Side-chain recognition between a minibinder and a CdiI immunity protein domain

The starting design is a 93-residue minibinder modelled against a CdiI immunity protein domain-containing protein from Methylosinus. All structures here are computed, and each outcome is a predicted change in binding rather than a measurement.

The target, possibly one domain of the full protein: MNIPEAFSDLAEWFMFEVEEDIPEGQDYVAYAIGHLDESQKKGAERFIDGLLRQELSDRELIDIWFRAGARMGFAKDADYRVVLIEVLHRLRGD

The starting design: GLNPKPVKYEDLDKDKAIAIFATAVKNRDDLPSFYYSFAIFAGNIVKDDPEAQAIFDRIEADPDSVDVESLFSDEEIEELFAEEKEKFERQFQ

In silico complex, binder last:
Amino acid sequence: MNIPEAFSDLAEWFMFEVEEDIPEGQDYVAYAIGHLDESQKKGAERFIDGLLRQELSDRELIDIWFRAGARMGFAKDADYRVVLIEVLHRLRGD
Amino acid sequence: GLNPKPVKYEDLDKDKAIAIFATAVKNRDDLPSFYYSFAIFAGNIVKDDPEAQAIFDRIEADPDSVDVESLFSDEEIEELFAEEKEKFERQFQ
């Protein structure tokens, strides 16, 4: 699967050392999104929406997550889908 | 609302990352959640290395074509996964 630049631009902000750099009142999702311009946000939103509409397994999503450049991981295979859903909701302002 | 808690992975050198990823690809259906995501992270560390990518492409086409033990013994790989599992479990204790 080709990963668009907009999604890689977002994913690269999911870094394992980032928690100490996150401003008070933010979480790691808000921190990552906050670095994107509007074009990047729209491209990432479109891609994530497409991913979640496909019937991809949790492990297929994990593959995409790390291939995009993310360096943050989670305990459960299902956690990666939860994070992507949250990112999508925040990109939409939900 | 509540976002999952991030897990910290230690940086790996190139040879270890290749060995871990190759082992995971050969055994992917049997890996527990933590081991799978750790192995994919390891592969990403070397994603821009042409030598590593050629090995990964070969493994994906034919998982039995790569002799992973030529890089690390089974014991070394088992110890590395066990060490990472222990670090992971401490983060949630």
């Amino acid at each position: 699967m080709n990963i668009p630049e907009a999604f890689s631009d977002l994913a690269e902000w999911f870094m394992f050392e980032v928690e100490e750099d996150i401003p008070e009142g933010q979480d790691y999702v808000a921190y990552a999104i906050g670095h994107l311009d509007e074009s990047q946000k729209k491209g990432a939103e479109r891609f994530i929406d497409g991913l979640l509409r496909q019937e991809l397994s949790d492990r297929e999503l994990i593959d995409i997550w790390f291939r995009a450049g993310a360096r943050m991981g989670f305990a459960k295979d299902a956690d990666y889908r939860v994070v992507l859903i949250e990112v999508l909701h925040r990109l939409r302002g939900d | 609302g509540l976002n999952p808690k991030p897990v910290k992975y230690e940086d790996l050198d190139k040879d270890k990352a290749i060995a871990i990823f190759a082992t995971a690809v050969k055994n992917r259906d049997d890996l527990p959640s933590f081991y799978y995501s750790f192995a994919i992270f390891a592969g990403n560390i070397v994603k821009d290395d042409p030598e590593a990518q050629a090995i990964f492409d070969r493994i994906e086409a034919d998982p039995d074509s790569v002799d992973v033990e030529s890089l690390f013994s089974d014991e070394e790989i088992e110890e590395l996964f066990a060490e990472e599992k222990e670090k992971f479990e401490r983060q949630f204790q």

The binder rests on the target mainly through its N-terminal loop and second helix. In the loop, Asn3, Pro4 and Pro6 gather around the target's Tyr28, and Val7 makes a backbone-to-backbone hydrogen bond with the target's Gly73. Along the helix, Ser33, Tyr36, Ser37, Ile40 and Phe41 face a surface that includes the target's Arg59, Ile62, Asp63, Phe66 and Asp77. Each candidate mutates the baseline, the best design so far, and is compared with it. Its mutations are carried forward only if it becomes the new baseline.

1. Two mutations fall in the second helix, Pro32 to Glu and Asn44 to Leu. The proline grazes the target's Arg59, and the asparagine lightly touches its Phe66, Arg67 and Ala70. The candidate ranks worse and yields no reliable pose. Losing proline's rigidity or asparagine's polar amide could matter, but the effects cannot be separated.

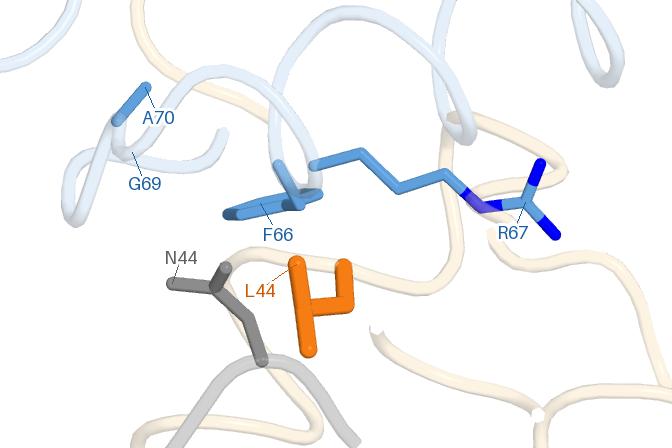
Asn44 to Leu beside the target's Phe66, Arg67 and Ala70, with the old side chain gray, the new one orange and target residues blue. These views use one predicted model apiece and draw its polar contacts as dashes; the text goes by what most predictions agree on, which may be fewer bonds.

2. Lys8 to His alters a loop residue that brushes the target's Phe16, while Ile45 to Leu alters a helix residue with no lasting target contact. The pair is predicted to be helpful and becomes the baseline. His8 packs against Phe16, Leu45 grazes the target's Arg71, and the binder's Asp11 gains a salt bridge to that arginine. Ring-to-ring packing and the added charge pair are plausible contributors, though neither mutation is tested alone.

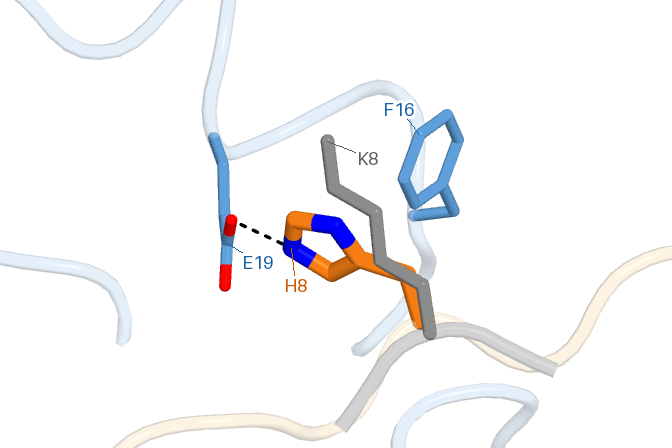
Lys8 to His, with the target's Phe16 and Glu19.

3. Tyr36 to Asp replaces a second-helix ring that lies against the target's Arg59 and Ile62 and hydrogen-bonds to its Asp63. The predicted loss is large, and the binder cannot be placed with confidence. Aspartate probably forfeits the packing while bringing a negative charge close to another carboxylate.

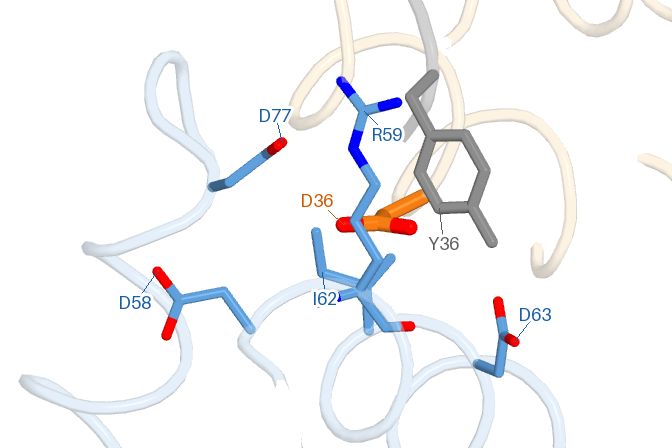
Tyr36 to Asp, with the target's Arg59, Ile62 and Asp63.

4. Early in the same helix, where a serine nestles against the target's Lys76, the mutation is Ser33 to Ile. It is predicted to be very damaging, and no dependable pose emerges. A branched hydrocarbon may be too bulky for this polar spot, and it has no hydroxyl to offer.

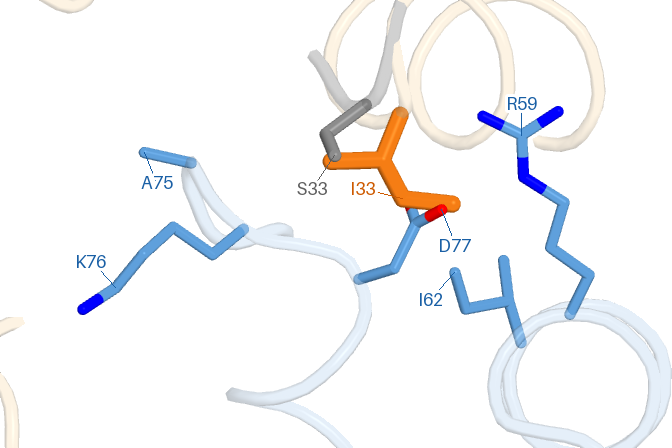
Ser33 to Ile, with the target's Ala75, Lys76 and Asp77.

5. This candidate combines Asn27 to Lys, at a first-helix position without steady target contact, and Asn44 to Lys, which in this baseline packs against the target's Phe66. It ranks far lower. Lys27 stays clear of the target, Lys44 keeps the packing and adds a hydrogen bond to the Phe66 backbone, and the binder's Tyr9 leaves Phe66. Extra positive charge near the target's arginines may be unwelcome, but the contacts do not explain so large a drop.

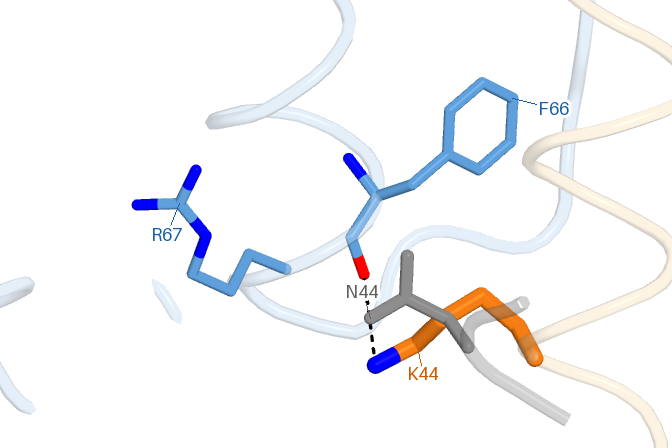
Asn44 to Lys, with the target's Phe66 and Arg67.

6. Pro6 to Ser changes a loop residue seated against the target's Tyr28, Met72 and Phe74. The mutation is predicted to be harmful. The binder adopts a different pose, with Ser6 against the target's Phe16 instead. Proline likely both fills the original hydrophobic site and holds the loop in shape.

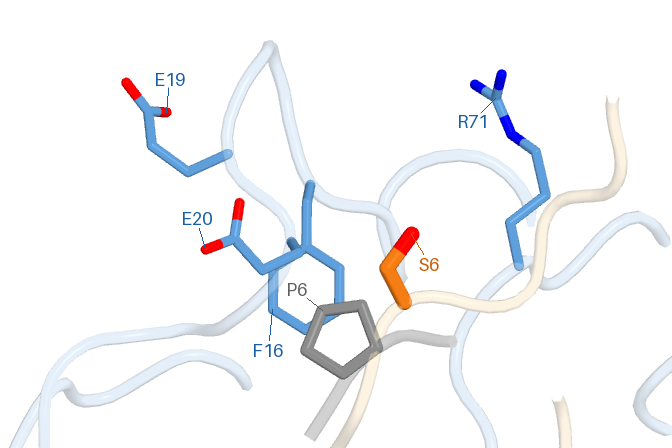
Pro6 to Ser, with the target's Phe16, Glu19 and Arg71.

7. Asn44 to Lys, at the contact with the target's Phe66, is now paired with Asp74 to Glu, a fourth-helix position with no regular target partner. The result is a predicted loss. Glu74 stays out of the interface and Lys44 again bonds to the Phe66 backbone, but the binder's His8, Tyr9 and Asp11 lose their respective contacts with the target's Phe16, Phe66 and Arg71. Lysine is the common suspect in this candidate and candidate 5, although neither isolates it.

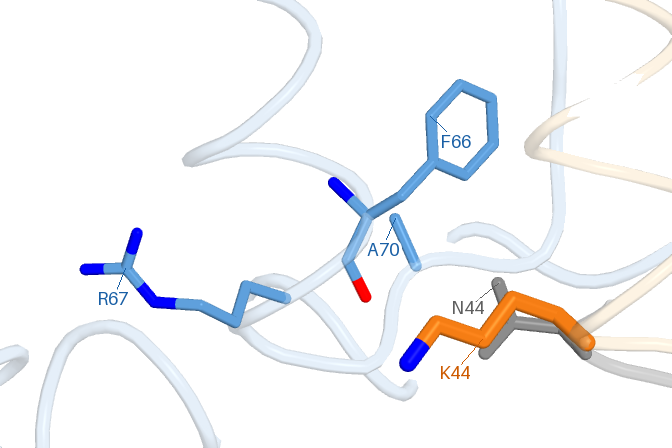
Asn44 to Lys, with the target's Phe66, Arg67 and Ala70.

8. Tyr36 to His puts a smaller ring at the position that meets the target's Arg59, Ile62 and Asp63. This candidate ranks worse. His36 still packs against Arg59 and hydrogen-bonds to the target's Arg59 and Asp77, but gives up Ile62 and Asp63. The binder's Arg28 and Leu31 also lose their backbone bonds to Arg59. Tyrosine's reach and broad face seem to matter more than the substitute polar contacts.

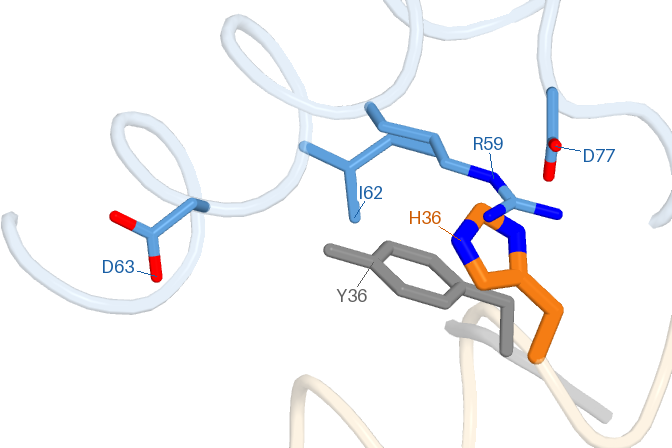
Tyr36 to His, with the target's Arg59, Ile62, Asp63 and Asp77.

9. Ser33 to Arg and Ile40 to Asn both lie in the second helix, where the serine touches the target's Lys76 and the isoleucine its Ile62 and Phe66. Together they rank far worse, leaving no trustworthy pose. Arginine may crowd the serine's site, and asparagine is poorly matched to a hydrophobic patch. Either or both could be responsible.

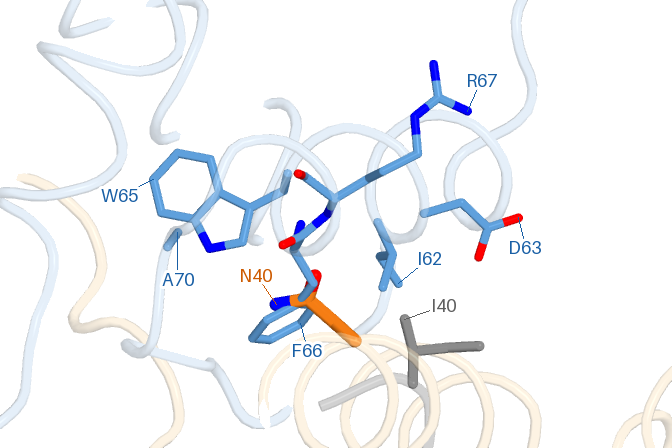
Ile40 to Asn, with the target's Ile62, Asp63 and Phe66.

10. Ile40 to Tyr enlarges the side chain that rests on the target's Ile62 and Phe66. A predicted loss follows. Tyr40 keeps Phe66 but not Ile62, while the binder's His8 leaves the target's Phe16 and Tyr9 leaves its Phe66 and Gly73. The long ring probably fits less snugly than the compact isoleucine.

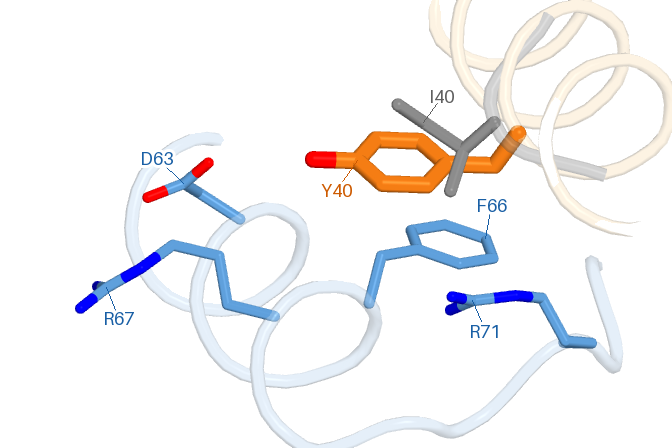
Ile40 to Tyr, with the target's Asp63, Phe66 and Arg71.

11. Asp11 to Glu lengthens the loop residue that forms a salt bridge with the target's Arg71. The mutation is predicted to be harmless, with no clear advantage, so the baseline stands. Glu11 preserves the bridge and also touches the target's Phe16. Either acid appears able to reach the flexible arginine.

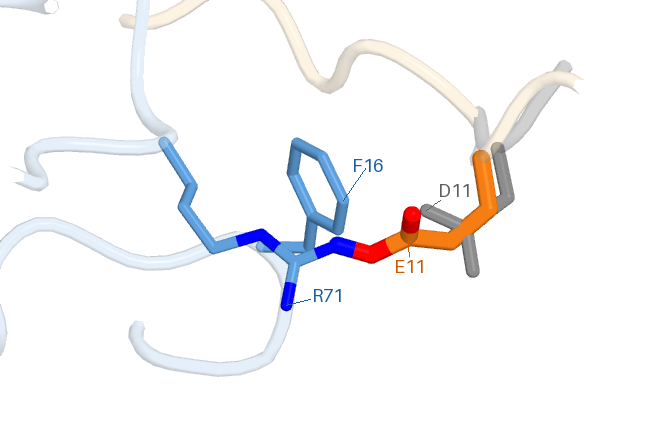
Asp11 to Glu, with the target's Phe16 and Arg71.

12. Pro6 to Trp and Pro32 to Asp replace two prolines, the first set against the target's Tyr28, Met72 and Phe74, the second just reaching its Arg59. The combination is predicted to be highly damaging, and its pose is uncertain. Tryptophan may overfill the loop's site, and both positions lose a backbone restraint, but the cost cannot be apportioned.

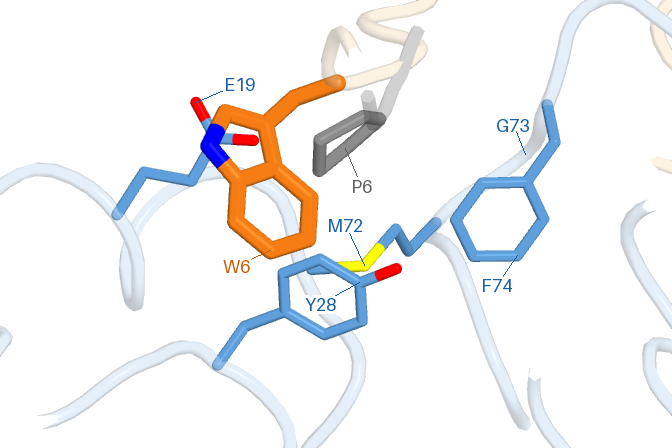
Pro6 to Trp, with the target's Tyr28, Met72 and Phe74.

13. Leu31 to Tyr alters the loop just before the second helix, where the leucine's backbone hydrogen-bonds to the target's Arg59. The predicted gain is large, and this candidate becomes the baseline. Tyr31 itself makes no persistent target contact, but the pose shifts. The binder's Pro32 settles onto the target's Arg59 and Ile62, and Val7 onto its Ala75, while His8 leaves the target's Phe16 and Tyr9 leaves its Phe66 and Gly73. The benefit is probably indirect, through a reseating of the helix.

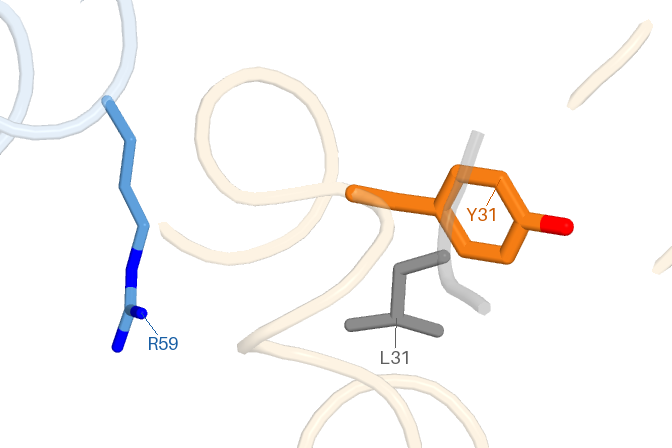
Leu31 to Tyr, with the target's Arg59.

14. Asp29 to Asn changes a first-helix residue that packs against the target's Arg59 and forms a salt bridge with it. Asn44 to Asp changes one now resting on the target's Phe16. The pair is predicted to be tolerated, ranking about level, and is not kept. Asn29 hydrogen-bonds to Arg59, and Asp44 stays on Phe16. The salt bridge may be dispensable, unless the two mutations offset each other.

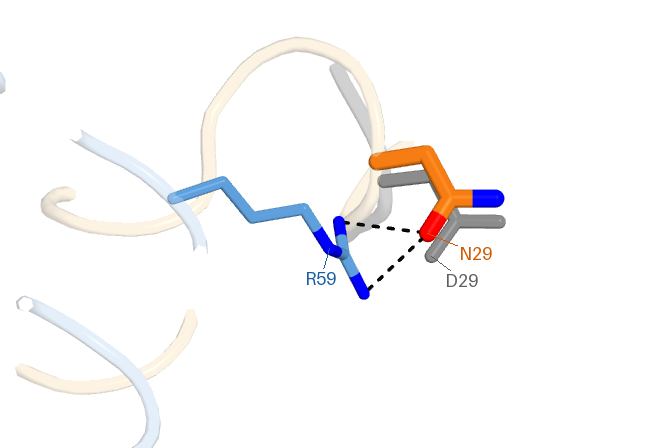
Asp29 to Asn, with the target's Arg59.

15. Pro4 to Gly and Phe88 to Ile both trim side chains. The loop proline contacts the target's Phe74, Asp79, Val82 and Val83, and the fourth-helix phenylalanine its Phe74 and Ala75. The candidate ranks much lower. Gly4 retains only the backbone hydrogen bond to the target's Tyr28, and Ile88 only Ala75. Uncovering Phe74 and the valines is a likely cause, with each mutation's share unknown.

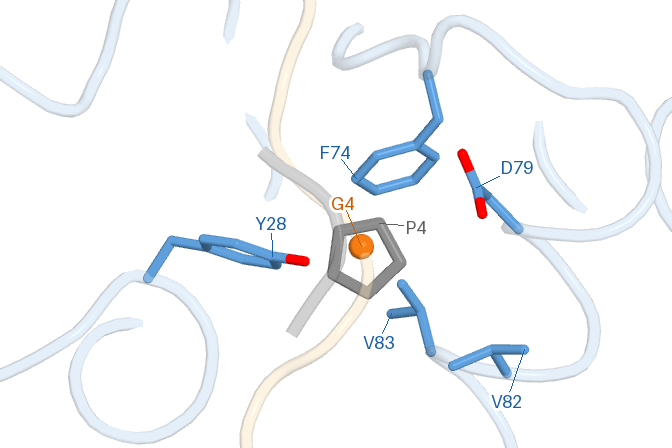
Pro4 to Gly, with the target's Tyr28, Phe74, Val82 and Val83.

16. Pro6 to Thr places a branched, polar side chain at the contact with the target's Tyr28, Met72 and Phe74. This is predicted to be very harmful. Thr6 keeps Tyr28 and Met72 and hydrogen-bonds to the target's Glu19, but loses Phe74. As with serine, a hydroxyl apparently cannot make up for proline's fit and rigidity.

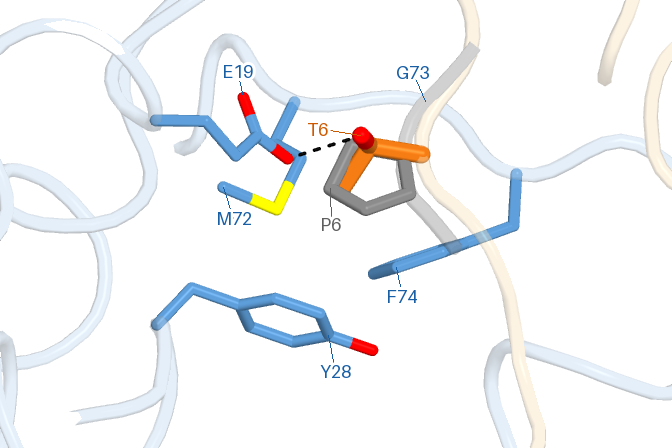
Pro6 to Thr, with the target's Glu19, Tyr28, Met72 and Phe74.

17. The mutations are Ile40 to Gly and Asn44 to Thr. In the present pose the isoleucine packs against the target's Phe16, Phe66 and Arg71, and the asparagine against Phe16. The outcome is a large predicted loss. Thr44 keeps its contact, but Gly40 scarcely reaches its neighbours, and the binder's Pro32 slips off the target's Ile62. Glycine likely leaves a gap and loosens the helix, though threonine may contribute.

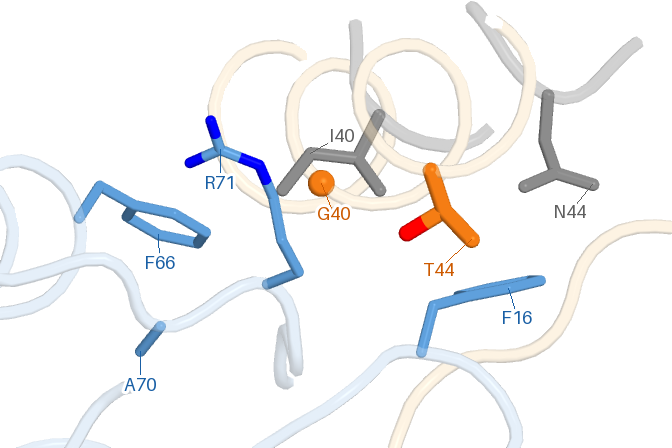
Ile40 to Gly and Asn44 to Thr, with the target's Phe16, Phe66 and Arg71.

18. His8 to Lys and Tyr9 to Trp change adjacent loop residues that now only skim the target's Glu17. The pair is predicted to be advantageous and becomes the baseline. Lys8, the starting residue restored, grazes the target's Glu19, while Trp9 packs against its Phe16. The broad indole on that ring is a plausible reason, although lysine near the acidic residues may also help.

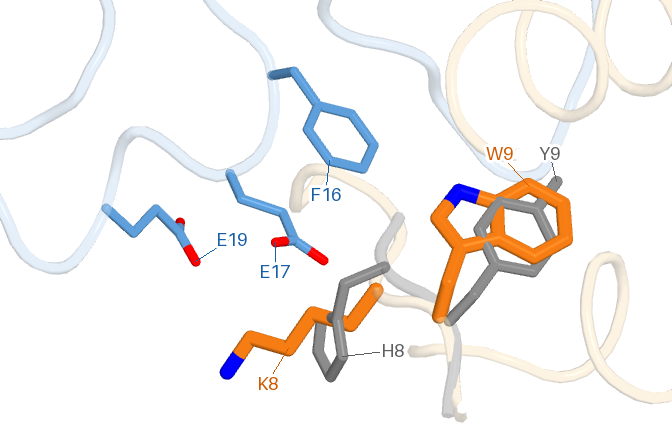
Tyr9 to Trp and His8 to Lys, with the target's Phe16, Glu17 and Glu19.

Candidate 18 is the best design overall. It ranks far better than the start and has a confidently predicted interface, with the net mutations Tyr9 to Trp, Leu31 to Tyr and Ile45 to Leu.

Its sequence: GLNPKPVKWEDLDKDKAIAIFATAVKNRDDYPSFYYSFAIFAGNLVKDDPEAQAIFDRIEADPDSVDVESLFSDEEIEELFAEEKEKFERQFQ

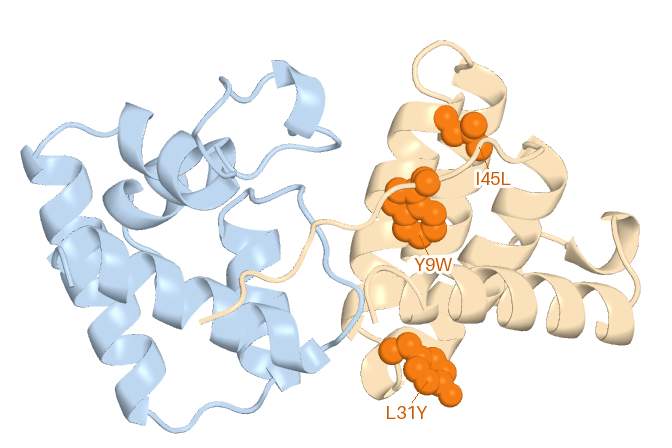
The final complex, with the target pale blue, the binder pale orange and side chains that differ from the start as orange spheres.

The predictions favor a binder that covers the target's hydrophobic patches with closely fitting side chains. In the loop, that means rigid prolines at positions 4 and 6, around the target's Tyr28, Met72, Phe74 and Val82, with Val7 pairing with the target's Gly73 backbone and Phe88 helping to cover Phe74. The second helix suits a small hydroxyl at 33 beside the target's Asp77 and Tyr80, a tyrosine at 36 spanning its Ile62, Asp63 and Phe66, and a compact hydrophobe at 40 against its Phe16 and Phe66. Tyrosine at 31 is favored, apparently for seating Pro32 on the target's Arg59 and Ile62. Tryptophan at 9, joining Phe41 and Asn44 on the target's Phe16, is favored on paired evidence only.

The predictions argue against serine or threonine at 6, a bulky residue at 33, a smaller polar one at 36 and tyrosine at 40. Less certainly, they disfavor glycine at 4 or 40, an acid at 32 and lysine at 44. Above all, they discourage trading well-fitted packing for a new hydrogen bond.